Fitting an antibody Fv to a GyrI-like domain

A protein surface that mixes greasy side chains, charges and exposed backbone poses a problem of compensation. A binder gains by covering nonpolar groups, but each polar group it strips of water needs a replacement partner. In this study an antibody Fv faced that problem on a GyrI-like small molecule binding domain-containing protein from Comamonadaceae. All structures and effects were predicted by modelling, and none was checked by experiment.

The target sequence was: MGRPPAKSVPMACLTIGHYDYLMPAAKAIKVAELMQDAFNCTRSFGDHDYVYEVQPEQPRVSFSLVRPNQVRMPDAEPTRQPAKPRLLK

The starting Fv was: VH: EVQLVESGGGVVQPGRSLRLSCAASGFTFSDYGIHWVRQAPGKGLEWVAVIMYDEDDKYYADSVKGRFTISRDNSKSTLYLQMNNLRAEDTAVYYCARLGYPDSFTLSELSRRSAYWGQGTLVTVSS VL: QSVLTQPPSVSAAPGQKVTISCSGSSSIFDSAGISWYQQLPGTAPKLLIYDNNKRASGIPDRFSGSKSGTSATLGITGLQTGDEADYYCGTLDYDNMSAVFGGGTKLTVL

Structure prediction before any mutation:
Amino acid sequence: MGRPPAKSVPMACLTIGHYDYLMPAAKAIKVAELMQDAFNCTRSFGDHDYVYEVQPEQPRVSFSLVRPNQVRMPDAEPTRQPAKPRLLK
Amino acid sequence: EVQLVESGGGVVQPGRSLRLSCAASGFTFSDYGIHWVRQAPGKGLEWVAVIMYDEDDKYYADSVKGRFTISRDNSKSTLYLQMNNLRAEDTAVYYCARLGYPDSFTLSELSRRSAYWGQGTLVTVSS
Amino acid sequence: QSVLTQPPSVSAAPGQKVTISCSGSSSIFDSAGISWYQQLPGTAPKLLIYDNNKRASGIPDRFSGSKSGTSATLGITGLQTGDEADYYCGTLDYDNMSAVFGGGTKLTVL
């Protein structure tokens, strides 16, 4: 008995700053492309408004393709258990 | 300097097999997916196959699926294309190419995102 | 038909400017940056532009690229007879882990 072929979407790990995001590779590469036009900046409050100082370093962005066998899904949600009934004496 | 050099082309009869090689130098070969692209005489570029840095991660154009096998030997920085059951429509110059991004990169590595092509090797399938 | 659509030919006189268009679906244009390749007669393709608008090393600034929506454009100014070639747009398709190319545009310099 044959099984239908499993459809897999290629996945990637996209790192922005210190956080990792697992997502479809096509979307990850698009975000990385968009980040090429981004500036690091710092925000401070001036006399009447915020000032955004552009920093010289590029944003920290990393991309890595991820194989399906490298992914572990979380366990199923735990089942809520009812409180133990109180009994009299 | 990045270089890609194809070899193994020739004239073969329909139904026969041929194995192409592509020798790579000037970059960390194991970091990149490497592509085969072909061009029939007088026609445009047609993508054929890619193998990613993971040697088991391979993709093929529908026109060659089941007949062609891409492989790589990272210790020799060499890409291969095994072409079985060749047909007249497989006649083309076959290019090995590093296209676009490596399989893993950081944004600061912009130079690793360039593309490079070999000079090609001609495969002619005729009786 | 090619996944990316290019005009089959364009022409202009030496010294003039020409543009070559490349269009496709949003899924293709949203995947990776657009590259442009020059193929002189009898030679391998050579990268001109990558990531939509970045010139490859050694490419003069009279070659330029841009992308807007589902359309990309290669611009060539100061045309020279040596620019006569076929020009291809291309990109990576991360949904199908493949590369896609336009059908090519033959540039004639008259």

Binder residues are marked HC (heavy chain) or LC (light chain), and numbering is sequential along each chain, not by an antibody convention. Each step was compared with the baseline, the best design up to that point. The starting Fv was the first baseline, and it had no reliably modelled position on the target.

The first step combined HC R113A in CDR-H3 with LC Y94F in CDR-L3, and predicted affinity fell. The mutations removed a positive charge and a phenolic hydroxyl. Neither the baseline nor the variant docked convincingly, so no particular contact could be blamed.

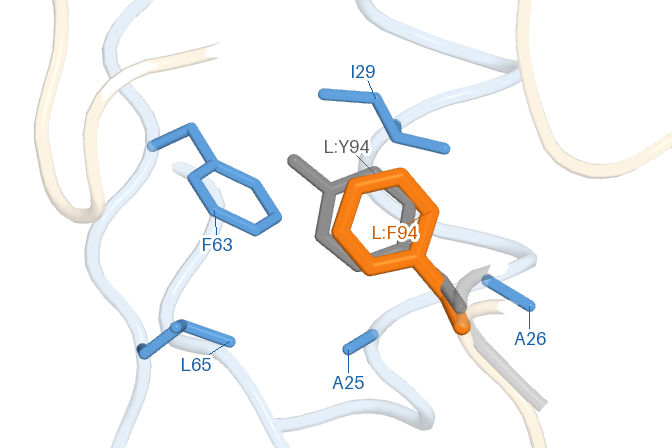
LC Y94F is shown near target A25, A26, I29, F63 and L65, with the old side chain gray, the new one orange and target residues blue. Each close-up shows one of several predicted models, with close polar atoms joined by dashes; the text goes by what most predictions agree on, which may be fewer bonds.

HC D54N/F105V/L107I, spanning CDR-H2 and CDR-H3, together with LC Y94Q, was computed to be unfavorable. The set removed two aromatic rings and a negative charge and put β-branched residues into CDR-H3. Binding geometry remained uncertain, leaving the cause open.

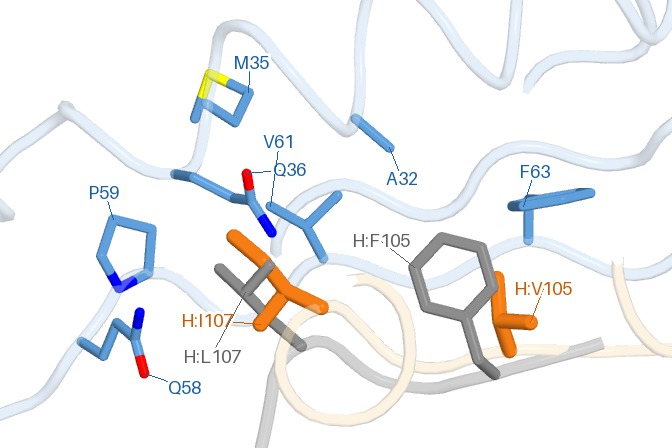
HC L107I and F105V are shown with target A32, M35, Q36, P59, V61 and F63.

With HC S104Q in CDR-H3 and LC S31L in CDR-L1, predicted affinity was essentially unchanged. This variant did settle onto the target, with HC Q104 against target S64 and LC L31 grazing target A26 and K30. These modest contacts brought no clear advantage, and the starting Fv stayed the baseline.

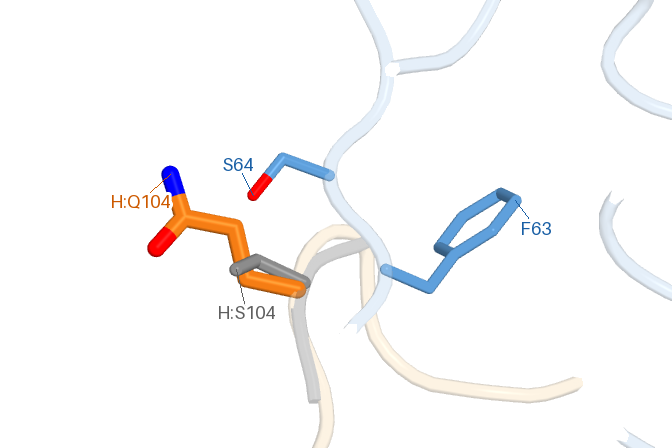
HC S104Q is shown beside target F63 and S64.

HC Y101F in CDR-H3, paired with LC Y94H, was predicted to impair binding. Both positions kept a ring but lost the tyrosine hydroxyl. Without a dependable model of the complex, it was unclear whether that loss mattered.

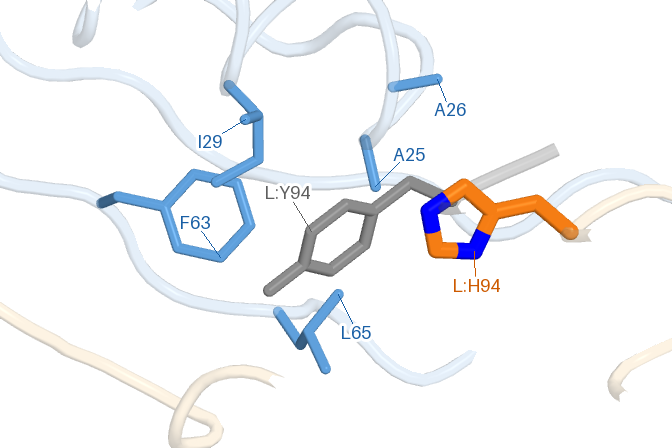
LC Y94H is shown with target A25, A26, I29, F63 and L65.

The next step introduced HC T106W in CDR-H3 and LC M97T in CDR-L3, and predicted affinity dropped. One loop gained a bulky indole while the other lost a flexible nonpolar side chain. No stable interface emerged to explain the result.

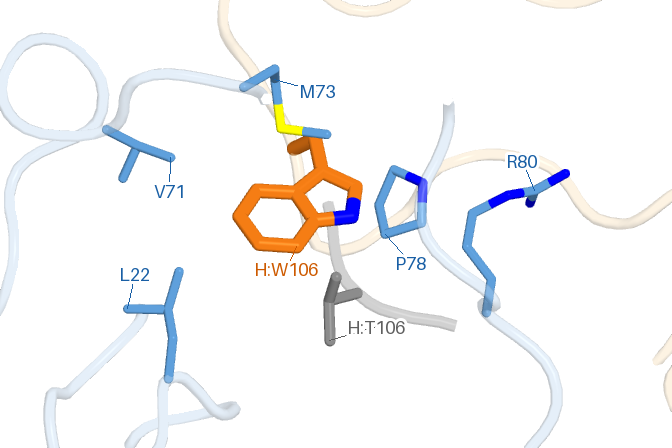
HC T106W is shown near target L22, V71, M73, P78 and R80, with the old binder laid onto the new pose.

HC Y101N with LC G33N in CDR-L1 was computed to be unfavorable. Asparagine replaced a large ring at one position and a flexible glycine at the other. The placement of the Fv stayed unresolved, as did the reason for the decline.

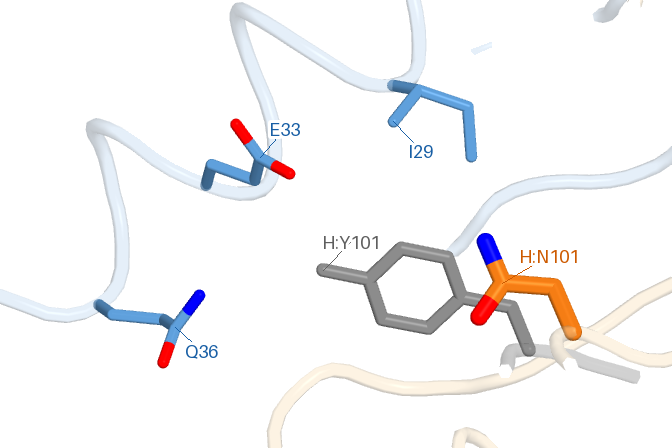
HC Y101N is shown with target I29, E33 and Q36.

HC S111K in CDR-H3, combined with LC D51N/D95N/N96W in CDR-L2 and CDR-L3, was predicted to improve binding. The Fv now took up a defined position. LC N51 lay against target E33 and hydrogen-bonded to target Q36, which HC K111 also touched. LC N95 only brushed target P10 and A26, and LC W96 had no persistent partner. Replacing an aspartate with a neutral amide beside a glutamate plausibly relieved repulsion, although no single mutation could be credited. All four were carried into the new baseline.

In this complex CDR-H3 ran along a target strand, with HC D103, F105 and L107 forming backbone hydrogen bonds to target L65, F63 and V61, respectively. The light chain lay mainly against the neighboring helical surface.

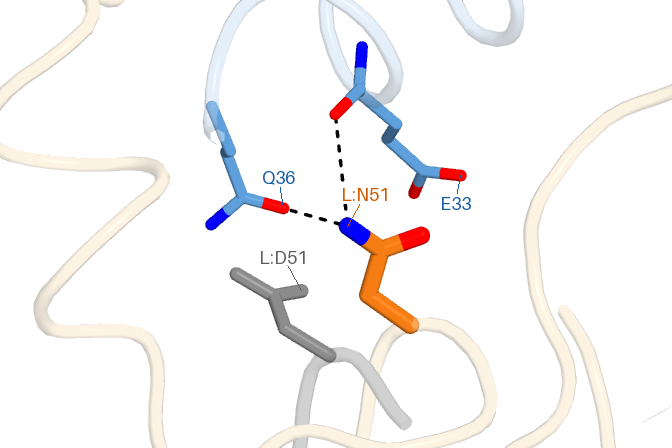
LC D51N is shown with target E33 and Q36.

On introducing HC F105L and LC N95W, predicted affinity fell sharply, and the defined binding mode disappeared. HC F105 had rested on target I29 and F63, bridging helix and strand, whereas LC N95 had been peripheral. Leucine may have filled that space less well than a flat ring, or tryptophan may have crowded the edge of the interface.

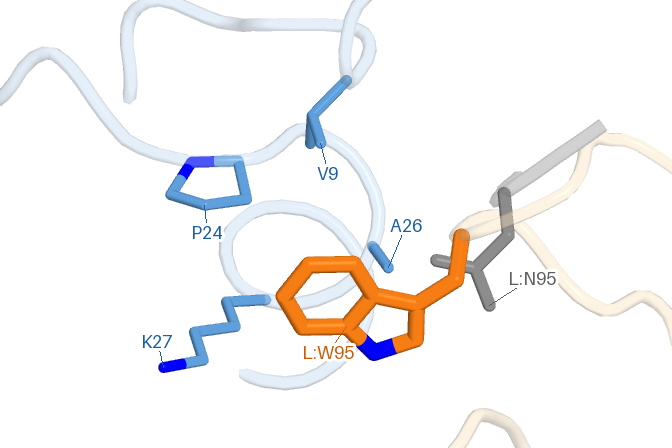
LC N95W is shown near target V9, P24, A26 and K27.

HC L107Q with LC K54T/Y94W/N95V was computed to be strongly unfavorable. The Fv again lost its footing. HC L107 had nestled among target M35, Q36, P59 and V61, a largely nonpolar setting ill suited to an amide. LC K54 in CDR-L2 had formed a salt bridge with target D37, which threonine cannot do, and LC Y94 had covered target A25, A26, I29 and F63. Any of these disturbances could have contributed.

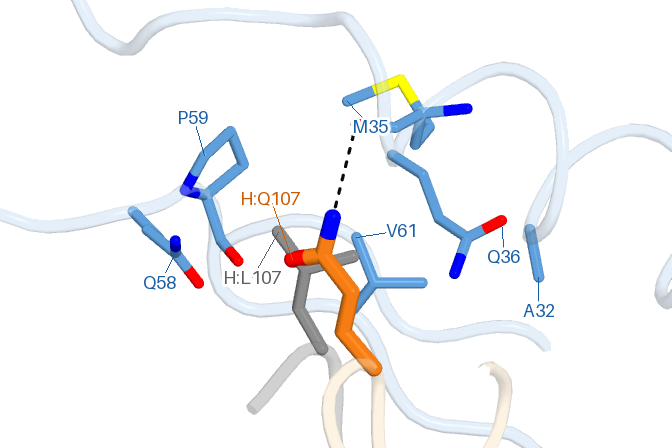
HC L107Q is shown with target A32, M35, Q36, Q58, P59 and V61.

The pair HC F105M and LC G33K was predicted to impair binding severely. No dependable complex remained. Methionine kept the hydrophobicity of phenylalanine but not its rigid face. LC G33 had hydrogen-bonded through its backbone to target E33, and so close an approach may have left no room for lysine, despite its complementary charge.

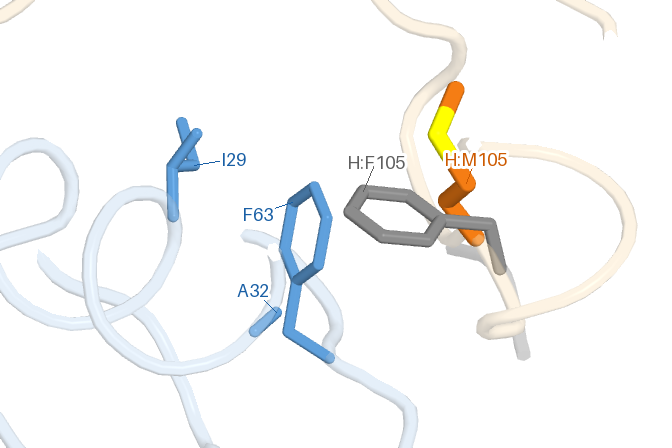
HC F105M is shown with target I29, A32 and F63.

Predicted affinity fell with HC S104N and LC N51D. HC N104 kept serine's packing and hydrogen bond with target S64 but lost the bond to the backbone of target F63. LC D51 gave up the hydrogen bond to target Q36 and placed a negative charge close to target E33. HC F105 gained contact with target A32, but LC A32 left target I29 and the salt bridge from LC K54 broke. Charge repulsion was a likely contributor, though it was not tested alone.

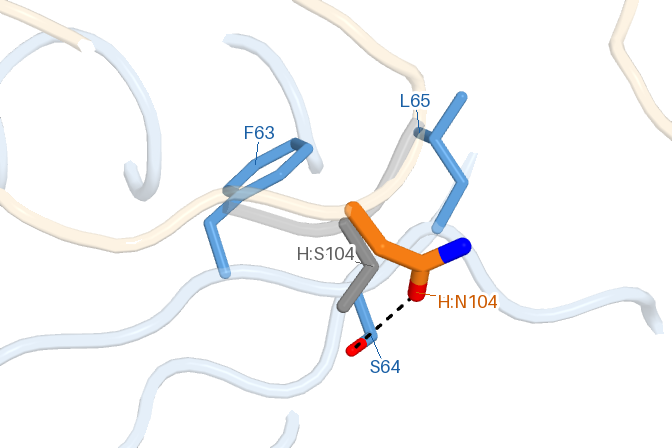
HC S104N is shown beside target F63, S64 and L65.

HC L107I with LC K54T was computed to be unfavorable. Isoleucine preserved the backbone bond to target V61 and most of leucine's packing, but no longer reached target P59. Threonine left target D37 without its salt bridge, and LC S31 and A32 lost their hold on target A26 and I29. Side-chain shape and charge pairing may both have mattered.

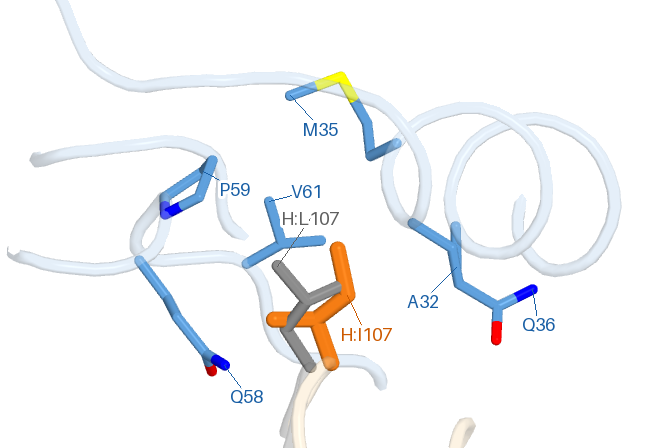
HC L107I is shown with target A32, M35, Q36, Q58, P59 and V61.

HC Y53H/L110T, in CDR-H2 and CDR-H3, lowered predicted affinity. HC Y53 had only skimmed target R67, but HC L110 had lain across target A32, E33 and Q36, with a backbone hydrogen bond to the last. Neither replacement maintained a contact. HC R113 found target Q36 and LC Y94 reached target L65, while HC L107, HC K111 and LC S31 each lost an interaction. Threonine was probably too short to cover the helix as leucine had.

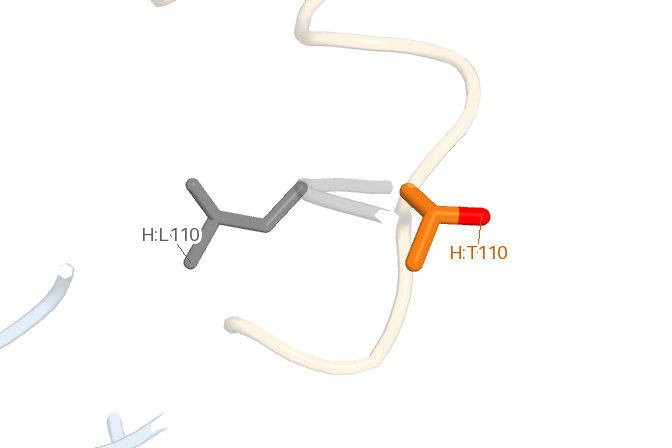
HC L110T is shown with the old binder laid onto the new pose and no target residue close enough to be drawn.

HC K111S with LC N51D/Y94F/W96N was predicted to impair binding greatly. The set restored three starting residues and removed the hydroxyl of LC Y94, and the docking became uncertain again. Of the recently adopted mutations only LC D95N remained, and it did not sustain the complex in this setting. The result was consistent with a penalty for aspartate near target E33, without proving it.

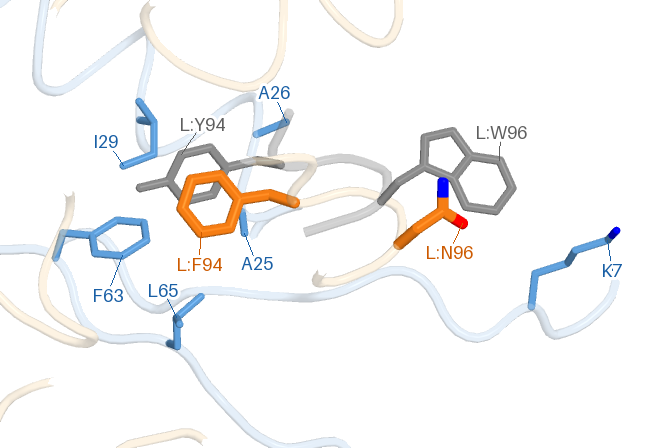
LC Y94F and W96N are shown with target K7, A25, A26, I29, F63 and L65.

With HC D103A in CDR-H3 and LC S31D, predicted affinity rose. HC A103 lost aspartate's packing on target L65 but kept the backbone hydrogen bond, which needs no particular side chain. LC D31 traded serine's contacts with target A26 for packing and a salt bridge with target K30, taking over that pairing from LC D30.

The Fv also shifted. HC Y53 met target L65, HC F105 reached target A32 and LC Y50 hydrogen-bonded to target Q36, while HC S104 lost its bond to target S64 and LC A32 left target I29. Removing a carboxylate from beside a leucine may have helped, as may the altered fit. Both mutations entered the baseline.

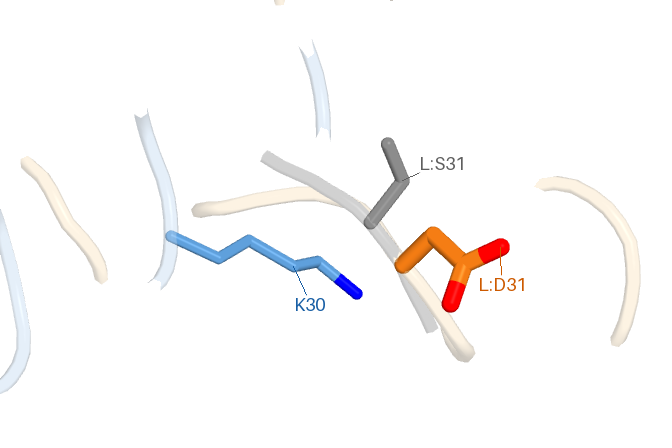
LC S31D is shown with target K30, with the old binder laid onto the new pose.

HC Y101L with LC N95Q was computed to be roughly neutral. Leucine kept tyrosine's contact with target I29 but lost its packing and hydrogen bond with target E33, and LC Q95 stayed at the fringe near target A26. A new salt bridge from HC R113 to target E33 and a restored bond from HC S104 to target S64 may have offset those losses and the broken LC D31 salt bridge. The baseline was retained.

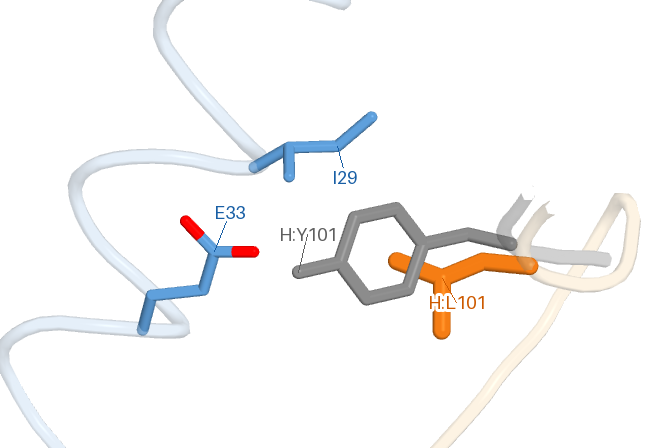
HC Y101L is shown with target I29 and E33.

HC K111D/R113Y was computed to be favorable. HC K111 had touched target Q36 and Q58 but hydrogen-bonded only to Q58, whereas aspartate bonded to both. A short carboxylate is well suited to accepting hydrogen bonds from glutamine amides. Nearby, HC L107 gained packing on target Q58, and the backbone of HC S108 bonded to it. HC position 113 had no lasting contact before or after, so any contribution from it was probably indirect. This pair was carried forward.

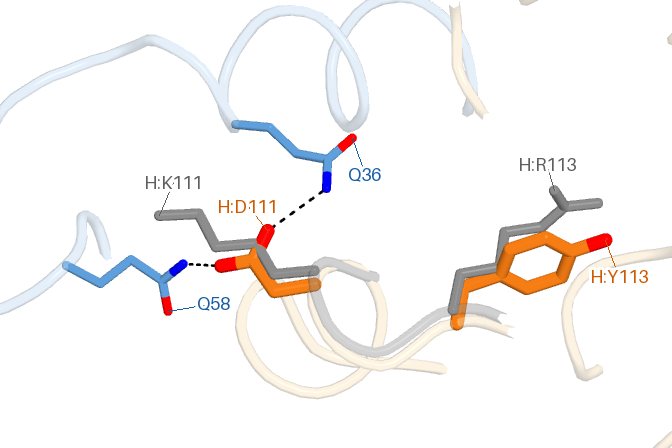
HC K111D and R113Y are shown with target Q36 and Q58.

HC D111K, together with LC V100I in CDR-L3, was predicted to impair binding. Lysine merely rested on target Q36, and the hydrogen bonds to both glutamines vanished. The Fv shifted, HC L107 and S108 let go of target Q58, and LC W96 lost a contact with target I29. Since neither residue at LC position 100 engaged the target, the reversal supported aspartate at HC position 111 as a source of the preceding gain.

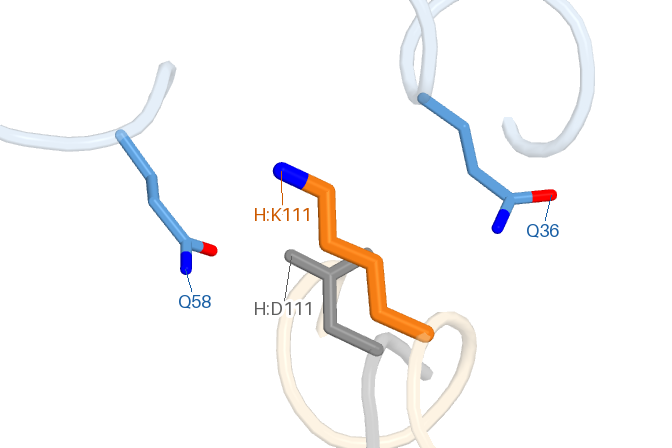
HC D111K is shown with target Q36 and Q58.

The best design overall carried HC D103A/S111D/R113Y and LC S31D/D51N/D95N/N96W. Its predicted binding was far better than that of the starting Fv, and its interface was modelled with confidence.

Its sequence was: VH: EVQLVESGGGVVQPGRSLRLSCAASGFTFSDYGIHWVRQAPGKGLEWVAVIMYDEDDKYYADSVKGRFTISRDNSKSTLYLQMNNLRAEDTAVYYCARLGYPASFTLSELDRYSAYWGQGTLVTVSS VL: QSVLTQPPSVSAAPGQKVTISCSGSSSIFDDAGISWYQQLPGTAPKLLIYNNNKRASGIPDRFSGSKSGTSATLGITGLQTGDEADYYCGTLDYNWMSAVFGGGTKLTVL

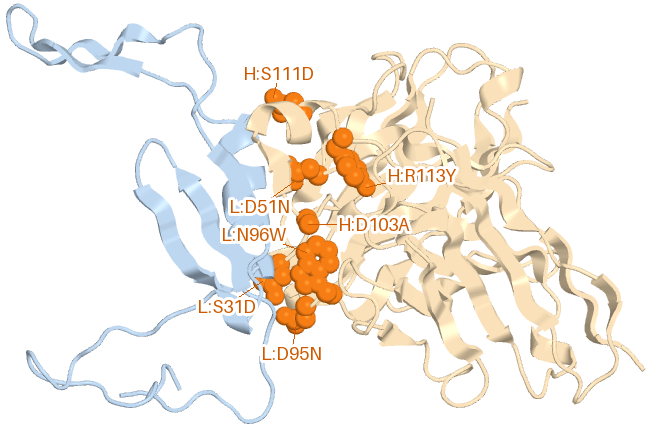
The whole final complex is shown with the target pale blue, the binder pale orange and the side chains that differ from the start as orange spheres.

The predictions favored a CDR-H3 that paired with the target strand through the backbones of HC A103, F105 and L107 while covering the adjoining helix. That called for an aromatic ring at HC 105 against target A32 and F63, leucine at HC 107 among target M35, P59 and V61, and leucine at HC 110 over target A32, E33 and Q36. Small residues served at HC 103 and 104. Further rings lined the interface, with HC Y53 on target L65, LC Y94 on target A26, and HC Y101 and LC W96 on target I29, although leucine appeared tolerable at HC 101.

Among polar groups, the models favored aspartate at HC 111 for target Q36 and Q58, a neutral amide at LC 51 beside target E33 and Q36, and lysine at LC 54 opposite target D37. LC D31 was retained, but its salt bridge did not persist in the final model. The changes to avoid were a negative charge at LC 51, loss of the lysine at LC 54, added bulk at LC 33, and replacement of LC Y94 or HC F105, L107 or L110. Because every mutation was made in company with others, these preferences remained inferences from combined effects.